An isoleucine on a loop of archaeal 50S ribosomal protein L30 sits at the centre of this site, with side chains from all three CDRs of a nanobody gathered against it. Around it the target is mostly polar and charged. The structures and effects described here come from a structural model, so they are plausible predictions that no experiment has checked.

The target sequence is: MYAVIRIRGTVSVKPDTRKTLEYLNLRRANNLSIWPETNQFKKAIKKIEPMVTFGKIDEETLTKLIEKRGKMIEGKLDTKKIVAELKNGKSANEVGLVNCFTLSPPKKGFERKGVKKPYNLGGAYGDRKEKINELIMRMI

The starting nanobody is: QVQLVESGGGLVQAGGSLRLSCAASGFTIEYLDAAWYRQAPGKEREWVAAIYGSNGLIKYADSVKGRFTISRDNAKNTVYLQMNSLKPEDTAVYYCYVADDGEYWGQGTQVTVSA

Here is the predicted structure of the unmutated complex.
Amino acid sequence: MYAVIRIRGTVSVKPDTRKTLEYLNLRRANNLSIWPETNQFKKAIKKIEPMVTFGKIDEETLTKLIEKRGKMIEGKLDTKKIVAELKNGKSANEVGLVNCFTLSPPKKGFERKGVKKPYNLGGAYGDRKEKINELIMRMI
Amino acid sequence: QVQLVESGGGLVQAGGSLRLSCAASGFTIEYLDAAWYRQAPGKEREWVAAIYGSNGLIKYADSVKGRFTISRDNAKNTVYLQMNSLKPEDTAVYYCYVADDGEYWGQGTQVTVSA
Repeated sequence: MYAVIRIRGTVSVKPDTRKTLEYLNLRRANNLSIWPETNQFKKAIKKIEPMVTFGKIDEETLTKLIEKRGKMIEGKLDTKKIVAELKNGKSANEVGLVNCFTLSPPKKGFERKGVKKPYNLGGAYGDRKEKINELIMRMI
Repeated sequence: QVQLVESGGGLVQAGGSLRLSCAASGFTIEYLDAAWYRQAPGKEREWVAAIYGSNGLIKYADSVKGRFTISRDNAKNTVYLQMNSLKPEDTAVYYCYVADDGEYWGQGTQVTVSA
């Protein structure tokens, strides 16, 4: 399961890029959404990669994220039940979880080279793999 | 600014139909999650139906399955609840709910079903 965080604002975004961000529930900076690793997700993320950072979310981070920021479209928030169902392969929608988490700006900020440079070059955007968990913990 | 305005409520006899509308402004509802809730006098607010934006998944509470239909018109930026075969037990204030980076509720529209 991947977590995707939007790290750049909407200024001068092409219509196709904007639609992909909206599809992934990333309408504003510091929004986070969670997705299974499908071919559809991989194609979508390529279109928006300069606008986002992403990686595999672990169970500990997912539990804290849902506990602190979780919202329900249906039913009551039960963090343990929701995490168990997501681990069993259910989507956020199937468990009634709103797939948009509003995060704070990260404590200590983003990487030194800023949000316009890729993570592998010392910036913030793109695939940060398991380092997404540390970033999430600084934003919840 | 996000605003949700419900309409379409009223008085109807049992077995009748109503269509509720929830018009959104200040954002585009395409790909957003939306739901209808209802609250009868003296009871807690209960979930009725949901439509999930990203995959179009639709869910209903057991009490309304087969009678109610939730839908969305992206061109009109509006969510609907078509209510058929209405029962006196469906009498409530119906609320539109949208969740994204925030949680937004409409003011509600009264539905009264007489015997």

Numbering runs sequentially along each chain rather than by an antibody scheme. Each step makes one mutation in the parent sequence, meaning the best binder so far, and is judged against it.

The first step is p.Ser54Leu in CDR2, where the serine lies against the target's Tyr23 and Trp35 and hydrogen-bonds to its Asn93. Predicted affinity decreases. Leucine keeps only the Tyr23 contact, and the binder's neighbouring Asn55 also loses its bond to Asn93. A bulkier side chain with no hydroxyl probably disrupts this polar corner.

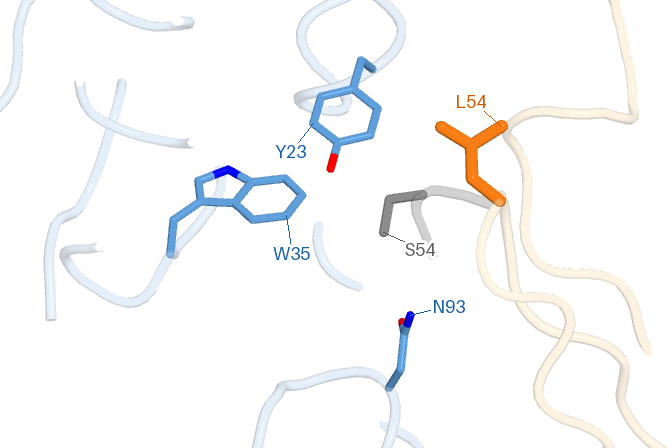
The p.Ser54Leu site, with the old side chain in gray, the new one in orange, and target Tyr23, Trp35 and Asn93 in blue. Only one of the repeated predictions is pictured each time, with dashes for its possible hydrogen bonds; the description keeps to bonds found in a majority of the models.

In CDR1, p.Thr28Ser trims a residue whose backbone hydrogen-bonds to target Arg27. The modelled interaction is essentially unchanged, and the parent sequence stays. Serine makes the same backbone bond, which suggests that the threonine methyl contributes little.

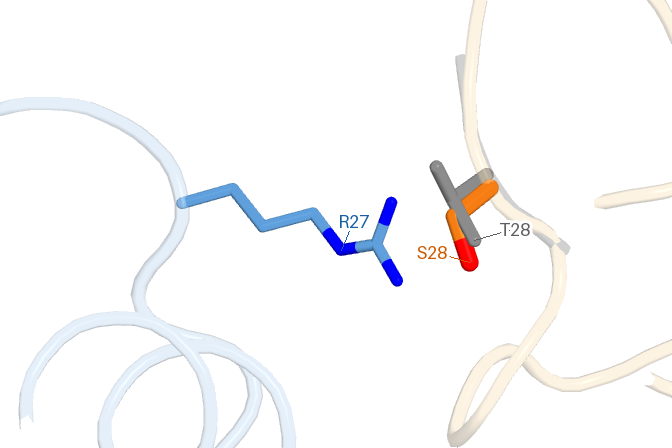
The p.Thr28Ser mutation beside target Arg27.

Also in CDR1, p.Ala34Ser adds a hydroxyl to an alanine that only grazes target Ile73. This is expected to enhance affinity, and it is carried forward. The serine has no stable contact with the target, but binder Thr28 gains a hydrogen bond to target Arg27, and binder Asp100 a salt bridge to target Arg28, while some contacts with target Ile73, Glu74 and Asn93 disappear. The benefit looks indirect, perhaps a shift in how the loops sit.

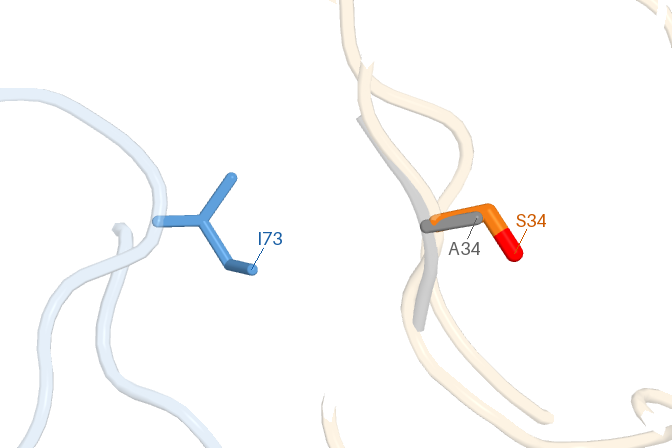
The p.Ala34Ser mutation with target Ile73.

With p.Leu32Gln, a polar amide replaces a CDR1 leucine that rests on target Arg27. The modelled interaction gets weaker. Glutamine only brushes target Glu22 and Arg27, and the bonds from binder Thr28 to that arginine go too. Leucine likely offers a better surface for the arginine's hydrocarbon stem.

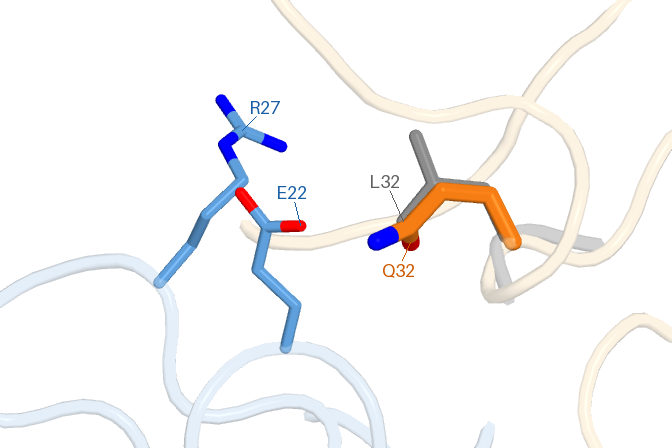
Target Glu22 and Arg27 around p.Leu32Gln.

The CDR2 mutation p.Leu57Asn changes a leucine lying across target Asn93 and Glu94. It is expected to reduce affinity. Asparagine manages only a glancing touch on Glu94, so lost packing is the probable cause. Even polar target residues have carbon surfaces that a hydrophobic side chain can cover.

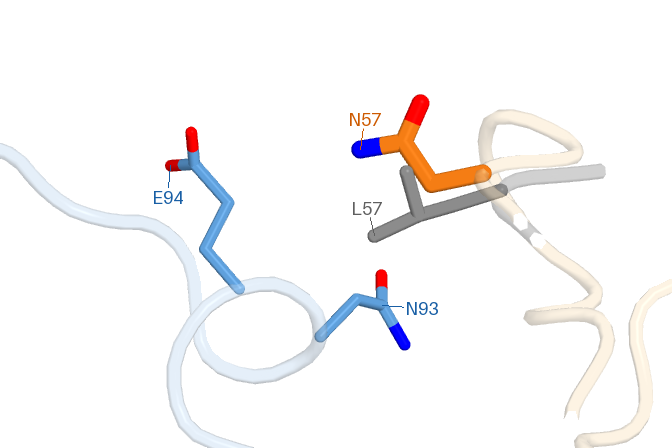
Target Asn93 and Glu94 around p.Leu57Asn.

Next, p.Tyr52Thr shrinks a CDR2 residue that contacts target Ile73, Asn93 and Gly96. Predicted affinity increases, and the mutation joins the parent sequence. Threonine still touches Ile73, its backbone now hydrogen-bonds to Asn93, and binder Asn55 recovers its own bond to that residue. Removing the ring may let CDR2 settle against the helix that carries Asn93.

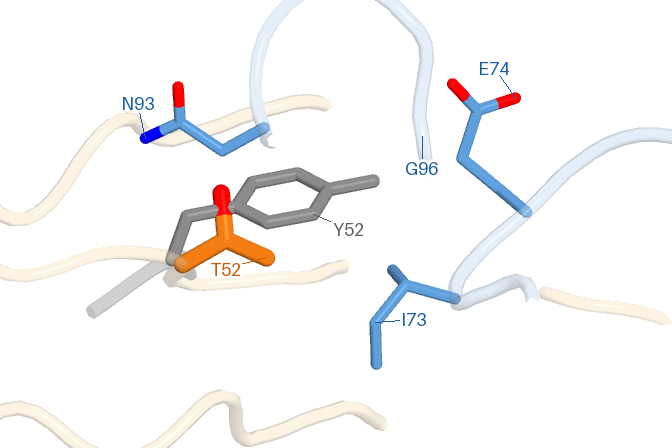
The p.Tyr52Thr site with target Ile73, Glu74, Asn93 and Gly96.

In CDR3, p.Asp100Thr removes the charge from a residue whose backbone bonds to target Lys71. The modelled interaction gets stronger, so threonine is kept. The backbone bond persists, and the differences appear elsewhere: binder Phe27 meets target Arg27, binder Ala50 meets target Ile73, and binder Thr28 switches from Arg27 to target Glu22. A salt bridge from binder Glu30 to target Lys19 is lost. The nanobody may be seated a little differently, since the local contact does not explain the gain.

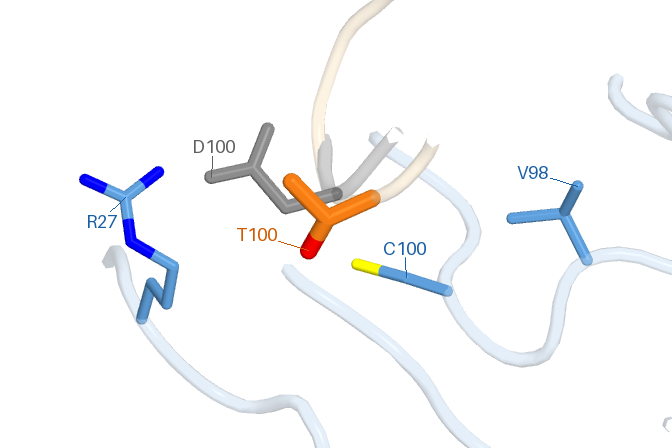
The p.Asp100Thr site with target Arg27, Val98 and Cys100.

The mutation p.Ala50Phe puts a ring on the CDR2 alanine now touching target Ile73. Predicted affinity stays about level, and alanine remains. Phenylalanine reaches target Glu74 as well as Ile73, but binder Thr52 leaves Ile73 and the CDR2 bonds to target Asn93 rearrange. Gains and losses seem to cancel.

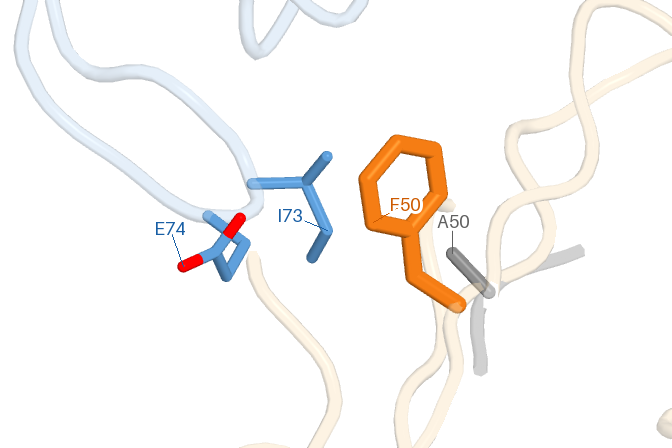
The p.Ala50Phe mutation beside target Ile73 and Glu74.

Back in CDR1, p.Tyr31Leu replaces an aromatic ring that lies on Glu22 and Tyr23 of a target helix. Predicted affinity decreases sharply. Leucine touches the same residues, and the only contact lost is between binder Glu103 and target Lys71, which hardly accounts for so large a drop. The flat ring may cover the helix better than a branched chain can.

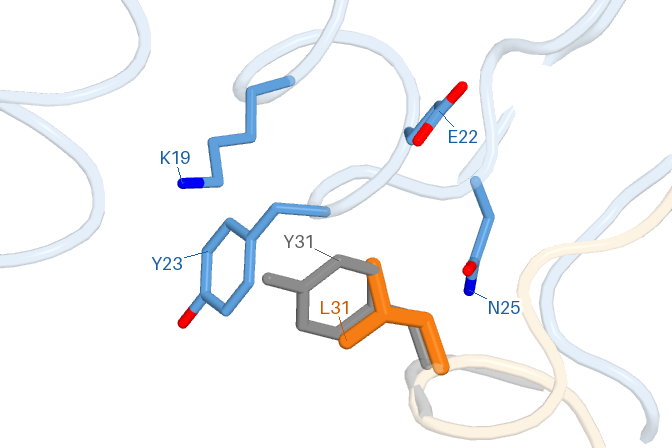
Target Lys19, Glu22, Tyr23 and Asn25 around p.Tyr31Leu.

At the same position, p.Tyr31Thr swaps the ring on target Glu22 and Tyr23 for a small polar side chain. The modelled interaction weakens. Threonine touches Tyr23 and hydrogen-bonds to the Glu22 backbone and to target Asn25. Those bonds may be why it suffers less than leucine, but they apparently cannot replace the ring.

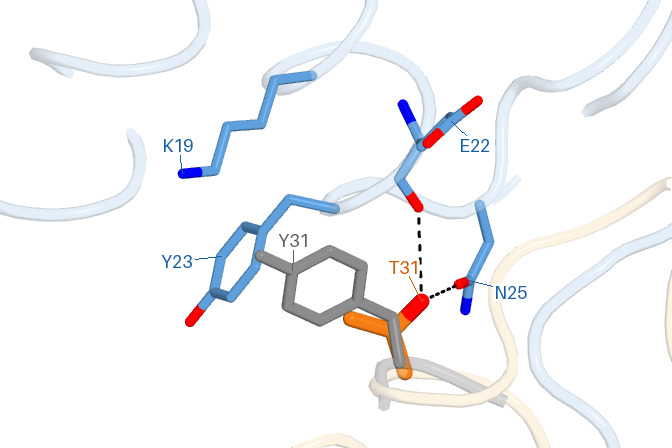
Target Lys19, Glu22, Tyr23 and Asn25 around p.Tyr31Thr.

The CDR3 mutation p.Tyr104Met alters a tyrosine that just skims target Arg27. A reduction in affinity is expected. Methionine finds no lasting contact, and although CDR1 regains hydrogen bonds to Arg27, binder Phe27 leaves that arginine and binder Asp33 and Ala50 leave target Ile73. The tyrosine may support the binding geometry from the rim.

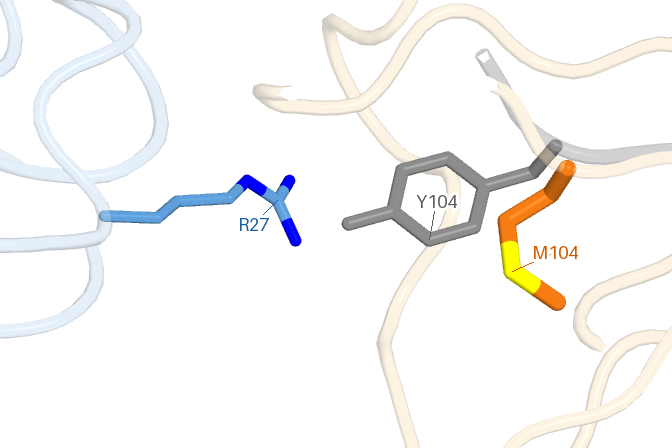
The p.Tyr104Met mutation with target Arg27.

With p.Thr52Tyr, the original ring returns in place of the threonine that touches target Ile73 and bonds to target Asn93 through both backbone and side chain. The modelled interaction gets much weaker. Tyrosine contacts target Ile73, Asn93 and Gly96 and bonds to Glu74, but the bonds from binder positions 52 and 55 to Asn93 vanish, as does the contact of binder Ala50 with Ile73. This supports the idea that a compact residue here lets its neighbours engage.

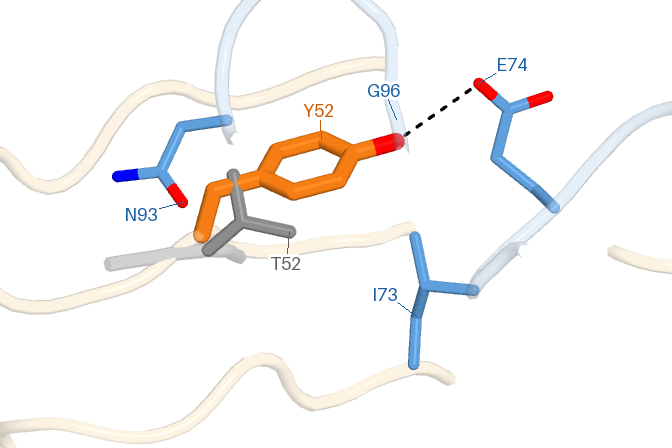
The p.Thr52Tyr site with target Ile73, Glu74, Asn93 and Gly96.

In CDR1, p.Asp33Glu lengthens an aspartate that sits against target Ile73. Predicted affinity goes down. Glutamate keeps that contact and reaches target Val98, but binder Thr52 loses its packing on Ile73 and its backbone bond to target Asn93. With the charge unchanged, the extra length is the likely problem.

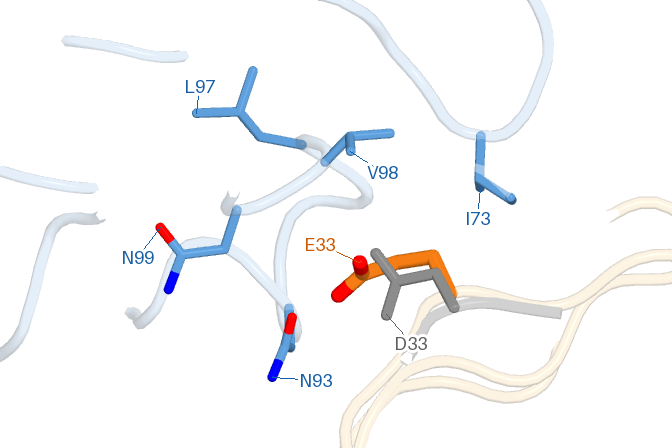
The p.Asp33Glu site with target Ile73, Asn93, Leu97, Val98 and Asn99.

The mutation p.Asp33Asn keeps the size of that aspartate on target Ile73 while removing its charge. It is expected to reduce affinity. Asparagine still touches Ile73, but binder Thr52 slips off it, and binder Asn55 loses its bond to target Asn93 as CDR2 rearranges. Size alone seems insufficient, and the carboxylate may help organize the adjacent loop.

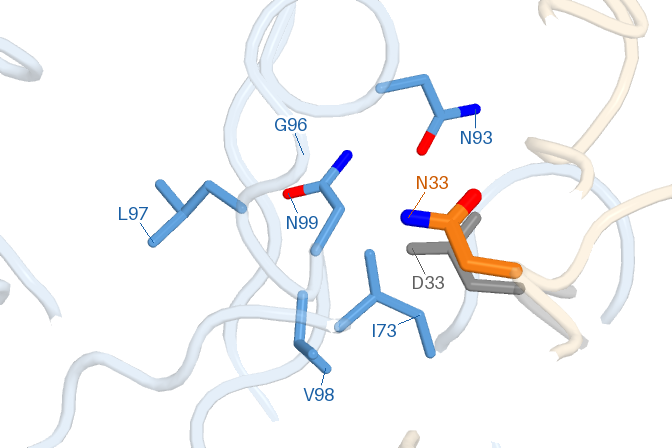
The p.Asp33Asn site with target Ile73, Asn93, Gly96, Leu97, Val98 and Asn99.

With p.Asp33Tyr, a large aromatic takes the aspartate's place beside target Ile73. Predicted affinity falls steeply. The model cannot place the nanobody reliably, so there are no new contacts to interpret. A ring may simply be too large for this central position.

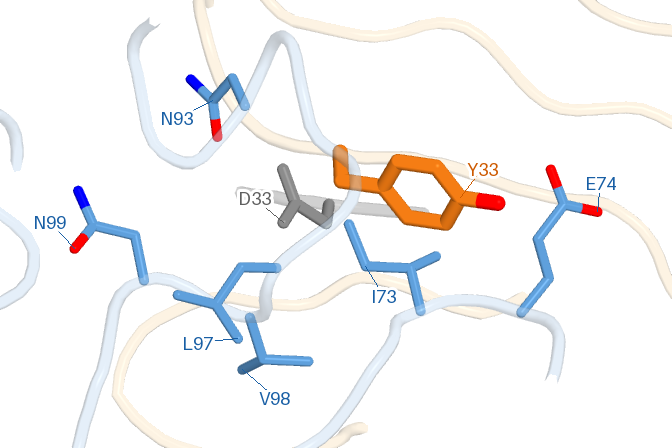
The p.Asp33Tyr site with target Ile73, Glu74, Asn93, Leu97, Val98 and Asn99.

The best design overall carries p.Ala34Ser, p.Tyr52Thr and p.Asp100Thr. Its predicted affinity is far higher than that of the starting nanobody, and its interface is modelled with confidence.

Its sequence is: QVQLVESGGGLVQAGGSLRLSCAASGFTIEYLDSAWYRQAPGKEREWVAAITGSNGLIKYADSVKGRFTISRDNAKNTVYLQMNSLKPEDTAVYYCYVATDGEYWGQGTQVTVSA

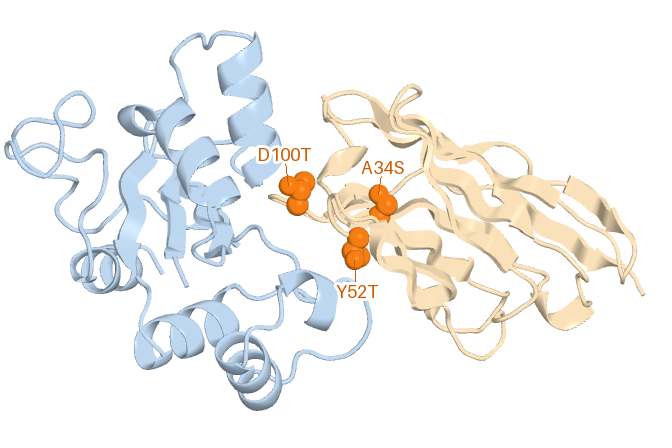
The whole final complex, with the target in pale blue, the binder in pale orange, and side chains that differ from the start as orange spheres.

The predictions favor a binder that surrounds target Ile73 mostly with compact side chains. Here these are Asp33, Ala35, Ala50 and Thr52, joined by Tyr97, while framework Tyr37 bonds to the isoleucine's backbone. Binder position 33 prefers a short acid, and position 52 prefers threonine to tyrosine. Near target Asn93 and Glu94, the favored binder combines small polar residues (Thr52, Ser54 and Asn55) with hydrophobic cover from Leu57.

Elsewhere on the binder, the predictions favor the ring of Tyr31 against target Glu22 and Tyr23, and leucine over glutamine at position 32. Ser34, Thr100 and Tyr104 are also preferred, probably for indirect reasons. The changes to avoid are extra bulk at positions 33, 52 or 54, loss of the charge at 33, polar amides in place of the leucines at 32 and 57, and removal of the ring at 31 or 104.